# Side-chain swaps in a minibinder against an HD domain-containing protein

The target was an HD domain-containing protein from the Patescibacteria group, possibly a single domain of the full protein. Its largely helical site combined a nonpolar surface, a pair of arginines and a neighboring region of mixed polarity.

Target sequence: MEDFLKEVRKLAYGEIEKTKIPARMQVDFTTEIGKKLAKKLGANIDIVEAGTLLMDCMVGQAVNENRQKEHVQMGLEKTNELLEKSSLSEEEKENIRHCVLEHHGVEKFYSTESEICCNADCYKFISIEGFIITTRYTREMPFGDLIKLLKNKLEKKWNAISLDIVKKELTPQHQALLEVLKGLKG

Starting binder sequence: MSASEAFDEAFDRYLEEALDILDDDDDDSSESKIEKIVEALTRLMKLIASNSSDDGDDDDSRFFRAAEFL

The two are predicted to dock like this:
């Protein structure tokens, strides 16, 4: 596992350095949330770290190739390349694949770890800290487009939350963000 | 000071303020915390509005194209 995680970090942070997307601060925030949730729920922290680093790792390349809709599949392909070289069990490999595949939400998660990756992803837009980090890197968008994006993401990510502990933590923060965006034109 | 530097300073200040509000054990009301957070973030959104372009000619358009998929 430790050798695999070194390769995951090398890939994910290497893509950020090359393409500048996603923002490193946003990825690090999401990964720290995922690790915290894994500790609280008794899940595999290393699998969650791998999942949160891998799930958006090809977004920058997808943008450069005008293939943004394919970024999850591109990320899965890179994930499989690393998994094939690893000494992980087939169960660990399948779990990590599902962390990547399911991070935007599914009706039934493969594992506790894939569910954690999805819920950690939601913090990018629904938590106060995640919201502030996100606006740092999207502030140059036309303001109306930014507001439309934030409203849409706030709704979609709220509906993707599945963990009770996450919903409880984010409920007051979600309400605050709805009030902030209320009346802003977008 | 440039507009970008002013935004970065305000960003750091609003992040620190928001985290302090969330961690304040002396504030017994979640409604009071929400109200303080809403005030701080409303100021941040006004700052963003004052520094943004409505015509979308920004060279950072890669973040714009990526944001929907993050």
């Amino acid at each position: 596992m430790e050798d695999f995680l070194k390769e995951v970090r090398k890939l994910a942070y290497g893509e950020i350095e090359k393409t500048k997307i996603p923002a490193r601060m946003q990825v690090d925030f999401t990964t720290e949330i995922g690790k915290k949730l894994a500790k609280k729920l008794g899940a595999n922290i290393d699998i969650v770290e791998a999942g949160t680093l891998l799930m958006d790792c090809m977004v920058g390349q997808a943008v450069n190739e005008n293939r943004q809709k394919e970024h999850v599949q591109m990320g899965l392909e890179k994930t499989n390349e690393l998994l094939e070289k690893s000494s992980l069990s087939e169960e660990e490999k399948e779990n990590i694949r599902h962390c990547v595949l399911e991070h935007h939400g599914v009706e039934k998660f493969y594992s506790t770890e894939s569910e954690i990756c999805c819920n950690a992803d939601c913090y990018k837009f629904i938590s106060i800290e995640g919201f502030i980090i996100t606006t740092r890197y999207t502030r140059e968008m036309p303001f109306g487009d930014l507001i439309k994006l934030l409203k849409n993401k706030l709704e979609k990510k709220w509906n993707a939350i599945s963990l009770d502990i996450v919903k409880k933590e984010l409920t007051p923060q979600h309400q605050a963000l709805l009030e902030v965006l209320k009346g802003l034109k977008g | 000071m440039s507009a970008s530097e002013a935004f970065d300073e305000a960003f750091d200040r609003y992040l620190e303020e928001a985290l302090d509000i969330l961690d304040d054990d002396d504030d017994d009301s979640s409604e009071s915390k929400i109200e303080k957070i809403v005030e701080a973030l409303t100021r941040l959104m006004k700052l963003i509005a004052s520094n943004s372009s409505d015509d979308g000619d920004d060279d950072d358009s890669r973040f714009f194209r990526a944001a929907e998929f993050l």

The binder had 70 residues and three helices. Helix 1 presented F7, F11 and two aspartates to target R136 and R139. Helix 2 lay against nonpolar target residues including I128, I132, F143 and V180, while helix 3 and the terminal residue reached target I21, V59 and K153.

All structures and effects described here came from computation, and none was measured experimentally. Each variant was built on the best design up to that point, called the template.

## 1. I48F and G56R

Swapping I48F in helix 2 and G56R in the following loop reduced predicted binding. F48 still met target R139 and F143 but lost T135, while R56 gained a contact with target P142. The salt bridge from binder D8 to target R136 also disappeared. The ring may have fitted less well than isoleucine, although neither swap was tested alone.

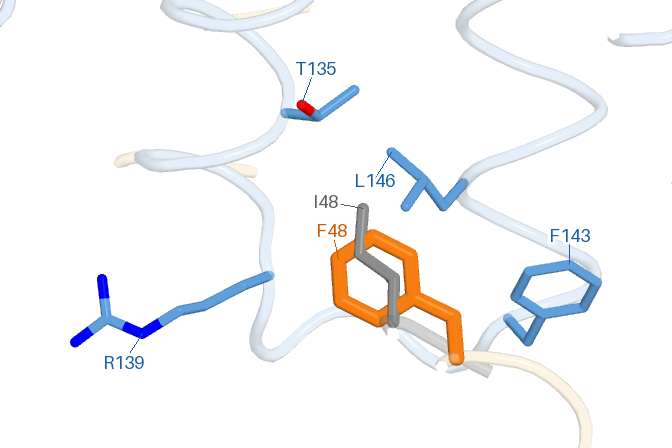
Binder swap I48F beside target T135, R139, F143 and L146, with the old side chain in gray, the new one in orange and target residues in blue. Only one of the repeated predictions is pictured each time, with dashes for its possible hydrogen bonds; only those that persist from model to model count as bonds in the text.

## 2. S53Q

The loop swap S53Q left predicted binding essentially unchanged and was not kept. Serine had only grazed target M141 and P142, and glutamine grazed P142 alone, suggesting that a longer polar side chain had little to grip here.

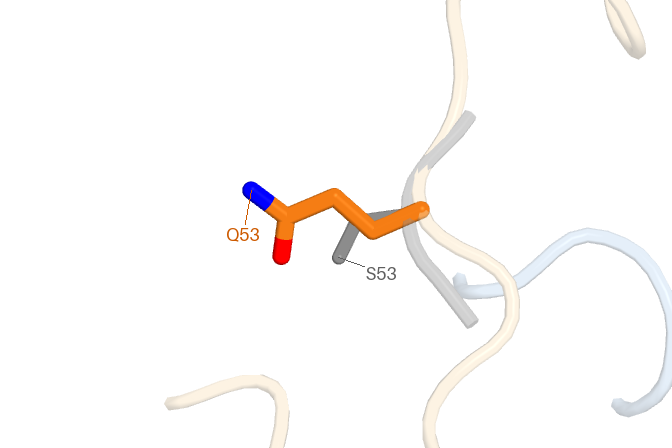
Binder swap S53Q, with no target residue near enough to be drawn.

## 3. L44F and F64L

With L44F in helix 2 and F64L in helix 3, the variant came out behind in the prediction. F44 added target T135 to the existing contact with I132, whereas L64 retained target M141 but lost D145. Either extra bulk at 44 or the missing ring at 64 could have been responsible.

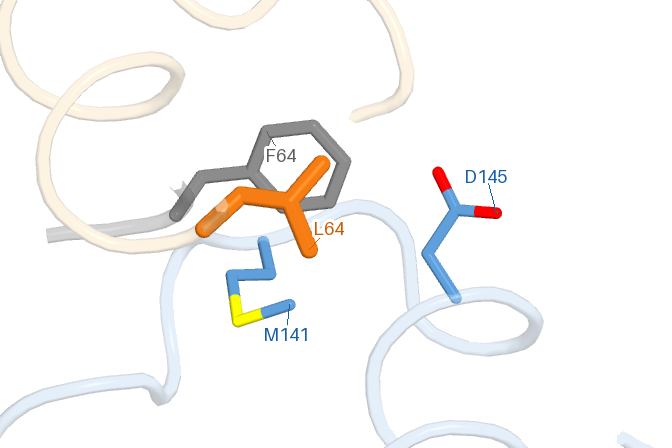
Binder swap F64L with target M141 and D145.

## 4. F7I

F7I, in helix 1, improved predicted binding, and this variant became the template. Both side chains rested against target R139, so the contacts did not explain the gain. An aliphatic group may simply have sat more comfortably along the arginine's hydrocarbon stem.

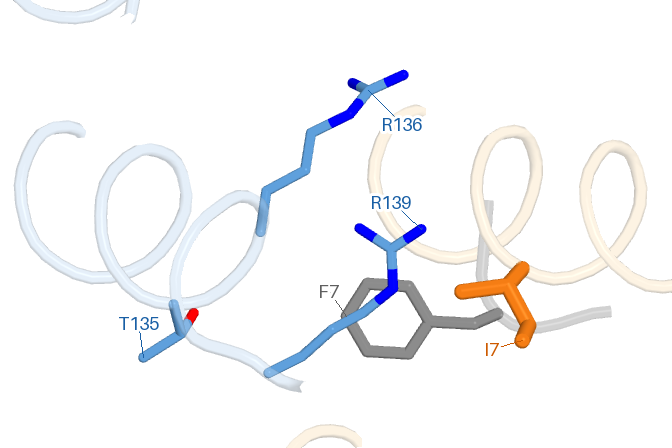
Binder swap F7I near target T135, R136 and R139.

## 5. S52A

Predicted binding was about the same after the loop swap S52A, so the template stood. Light contacts with target R139, M141 and F143 gave way to closer packing against F143, a natural partner for a methyl group. Neither this nor a new backbone hydrogen bond from binder F69 to target H104 brought a clear benefit.

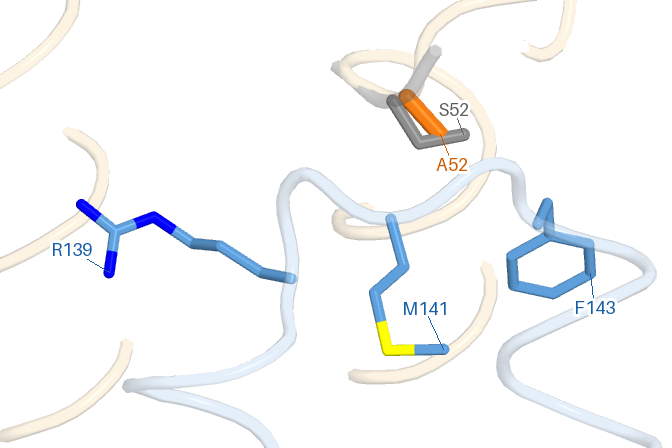
Binder swap S52A with target R139, M141 and F143.

## 6. S53K

S53K, in the same loop, finished level with the template in the prediction and was set aside. Serine had skimmed target E140 through F143, and lysine skimmed only P142 and F143, forming no salt bridge with the nearby glutamate.

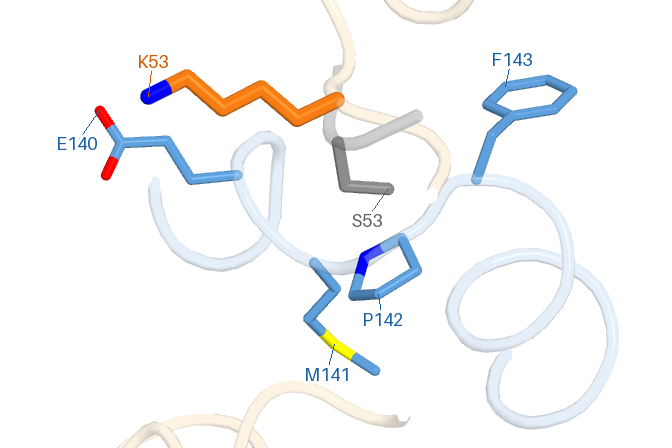
Binder swap S53K beside target E140, M141, P142 and F143.

## 7. L41W and S53F

Combining L41W in helix 2 with S53F in the loop was predicted to destabilize the complex greatly. Binder L41 had nestled among target I128, I132 and V180, whereas S53 was peripheral. The variant could not be placed reliably on the target, leaving its contacts unknown. Because position 53 had tolerated other swaps, crowding by tryptophan seemed the likelier cause, though it was not isolated.

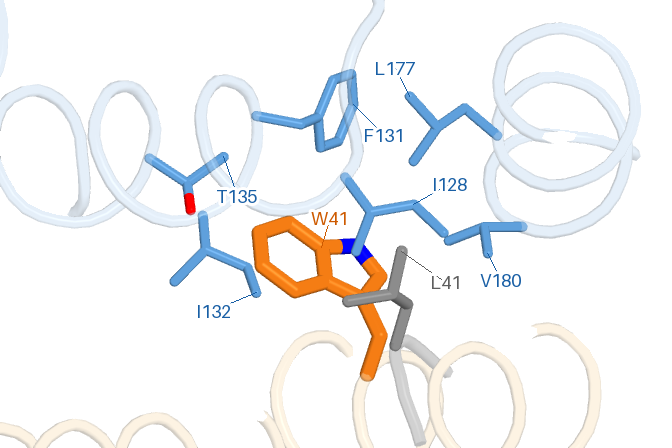
Binder swap L41W among target I128, F131, I132, T135, L177 and V180.

## 8. F11E

The helix 1 swap F11E reduced predicted binding. Phenylalanine had covered target T135, R136 and R139. Glutamate touched target I132 and R136 and formed salt bridges with both arginines, but binder D8 lost its own bridge to target R136, and binder L19 left target E129. The new charge pairing apparently could not replace the ring's broad nonpolar surface.

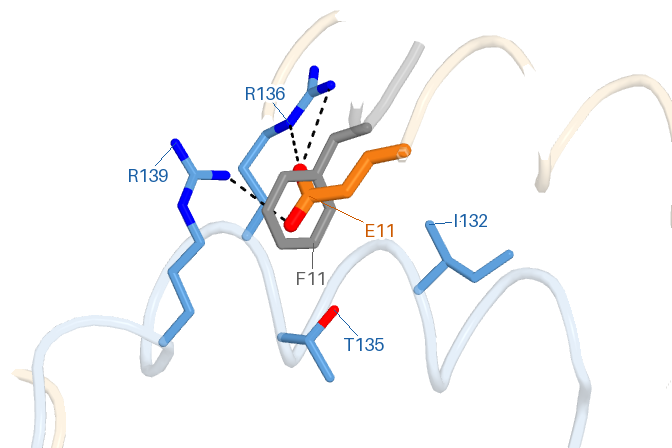
Binder swap F11E with target I132, T135, R136 and R139.

## 9. I7M and G56P

The variant carrying I7M in helix 1 and G56P in the loop came out ahead in the prediction and became the template. Methionine preserved the contact with target R139, which gained a hydrogen bond from binder S4. Proline settled against target P142, where glycine had lacked a stable partner, and may also have stiffened the loop. The two contributions could not be separated.

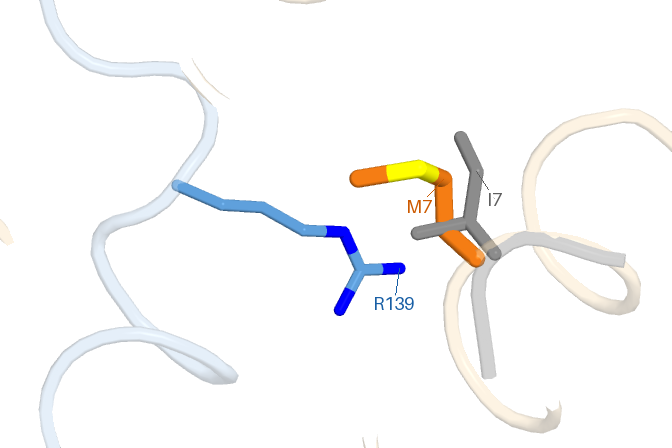
Binder swap I7M next to target R139.

## 10. L15S and F63M

L15S in helix 1 and F63M in helix 3 together left predicted binding roughly unchanged, and neither was retained. The smaller S15 kept target I132 but lost E129, while M63 added target A23 to I21 and Y137. Elsewhere the binder gained packing but lost polar links to the target's arginine pair, so opposing effects may have cancelled.

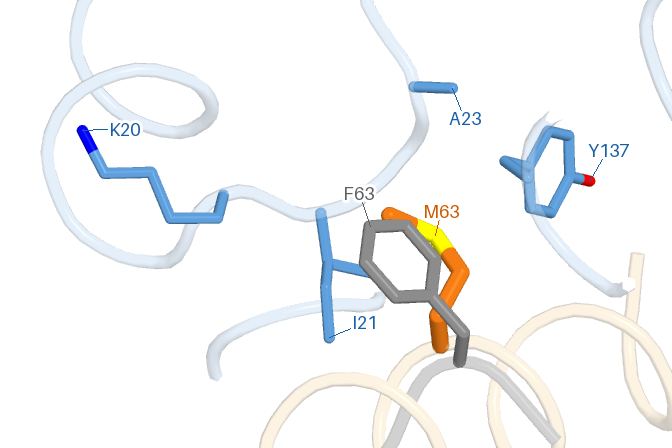
Binder swap F63M with target K20, I21, A23 and Y137.

## 11. R65K

R65K, in helix 3, was neutral in the prediction and was not adopted. Arginine had brushed target V63 and Q68, and lysine lay more firmly against V63. The swap conserved a long, positive side chain, which may explain why it mattered little.

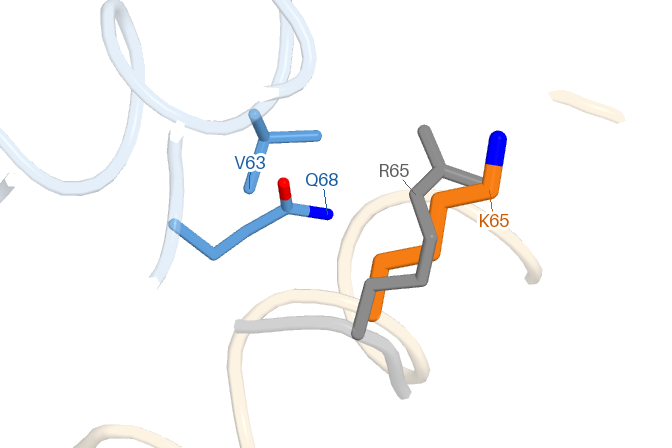
Binder swap R65K near target V63 and Q68.

## 12. V38Y and S53A

Predicted binding was reduced by V38Y in helix 2 together with S53A in the loop. Valine had fitted against target A176, E179 and V180; tyrosine lost A176, and binder L22 parted from target I128. Position 53 also lost a backbone hydrogen bond that this template made with target E140. An oversized ring, a loosened loop or both could account for the result.

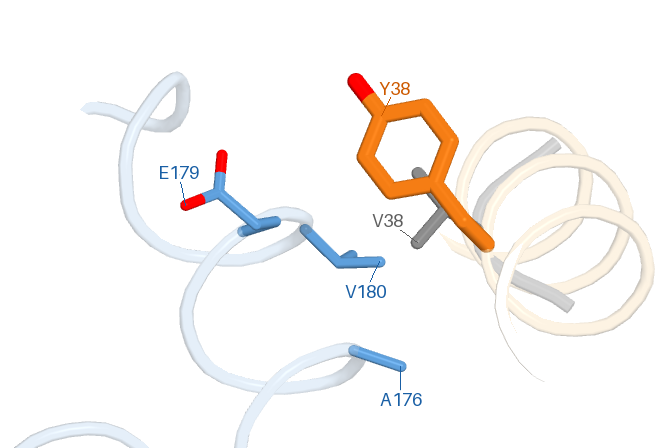
Binder swap V38Y with target A176, E179 and V180.

## 13. S4W and F11D

A variant with S4W and F11D, both in helix 1, came out far behind in the prediction. W4 exchanged a hydrogen bond to target R139 for packing against R139 and E140. D11 formed a salt bridge with target R139 but surrendered all of phenylalanine's packing. That loss probably mattered, given F11E, although tryptophan may have added to the cost.

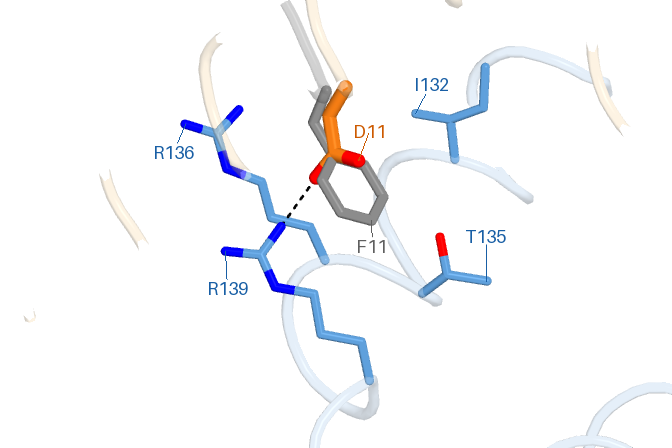
Binder swap F11D beside target I132, T135, R136 and R139.

## 14. F11Y

On its own, F11Y was predicted to destabilize the complex. Tyrosine preserved the ring's contacts with target I132, T135, R136 and R139 and added hydrogen bonding to T135, while binder S4 lost its bond to target R139. These contacts did not clearly explain the decline, though burying a hydroxyl can cost more than its hydrogen bonds repay.

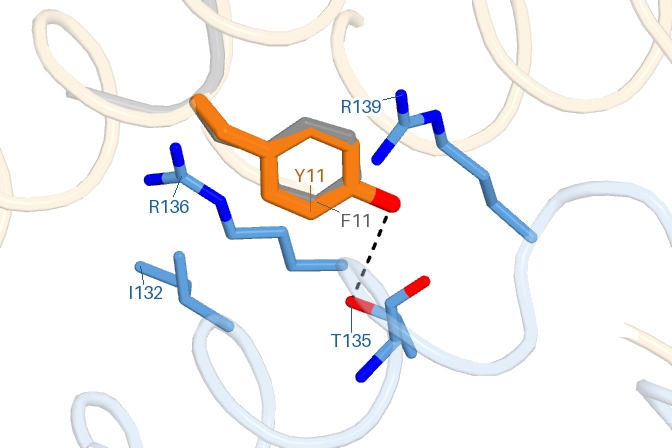
Binder swap F11Y among target I132, T135, R136 and R139.

## 15. T42S and R62Y

Pairing T42S in helix 2 with R62Y in helix 3 made no appreciable difference to predicted binding, and the template was retained. Position 42 remained only loosely in touch with target V180. Y62 packed more broadly and kept the hydrogen bond to target N64, but bonded to the target backbone at G60 instead of T19. Binder D59 also approached the like-charged target D145, possibly offsetting any gain.

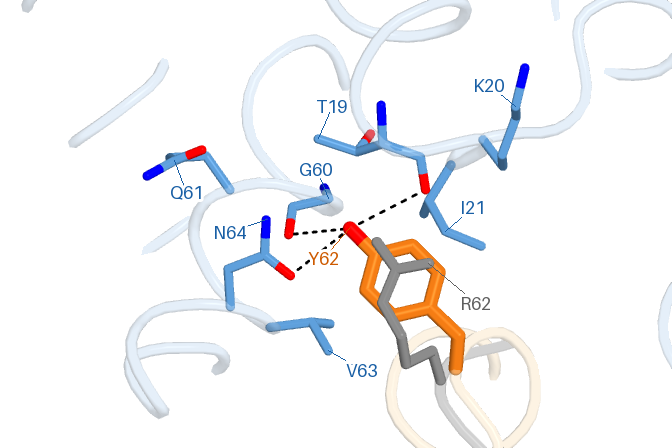
Binder swap R62Y with target residues including T19, I21, G60, V63 and N64.

## 16. V38I

With V38I in helix 2, predicted binding was effectively unchanged, and valine stayed. Isoleucine met the same target residues, A176, E179 and V180, suggesting that this patch had room for a slightly larger branched side chain but did not reward it.

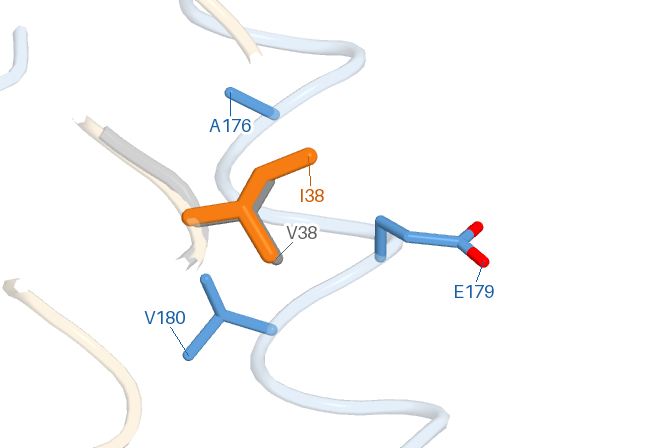
Binder swap V38I beside target A176, E179 and V180.

## 17. F63H and L70Q

F63H in helix 3 and L70Q at the C terminus were together predicted to stabilize the complex, and both were kept. Histidine maintained packing with target I21 and Y137 and added a hydrogen bond to the backbone of target K20. Leucine had lain against target P22, D56 and V59; glutamine instead hydrogen-bonded to target Q26 and D56 and packed against D56 and F125. Binder D60 also engaged target T138 and R139. Both swaps plausibly satisfied polar groups that nonpolar side chains could not, but neither could be credited alone.

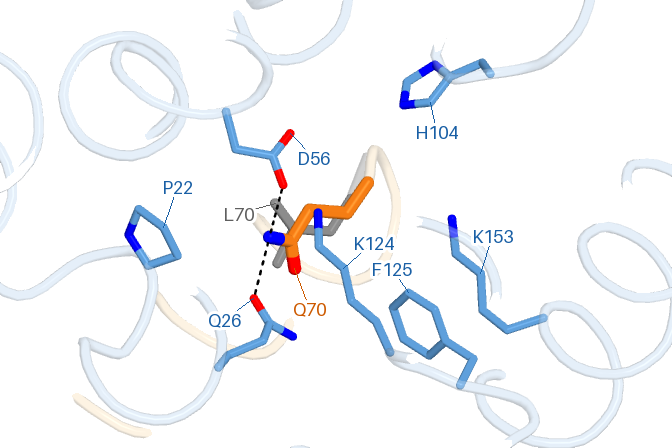
Binder swap L70Q with target residues including P22, Q26, D56, H104 and F125.

## The resulting design and the target's preferences

Variant 17 was the best overall and came out far ahead of the starting binder in the prediction. It carried F7M (by way of F7I), G56P, F63H and L70Q.

Final binder sequence: MSASEAMDEAFDRYLEEALDILDDDDDDSSESKIEKIVEALTRLMKLIASNSSDDPDDDDSRHFRAAEFQ

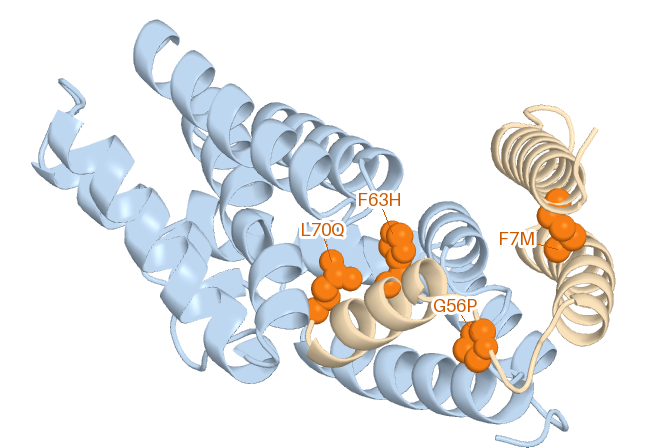
The final complex, with the target in pale blue, the binder in pale orange and side chains that differ from the start as orange spheres.

The predictions favored an interface built on aliphatic side chains in helix 2: valine or isoleucine at 38, leucine at 41 and isoleucine at 48. Every variant that put an aromatic ring on this helix fell behind, though each carried a second swap. At the target's arginine pair, they favored binder F11, flanked by the salt bridges of D8 and D12, and isoleucine or methionine at 7. Swaps at 52, 53 and 65 offered no gain.

As parts of paired swaps, the predictions also favored proline at 56, a hydrogen-bonding ring at 63 and an amide at 70 facing target Q26 and D56. They argued against adding aromatic bulk to helix 2 and against placing an acid or a ring hydroxyl at 11, even when this created new polar contacts.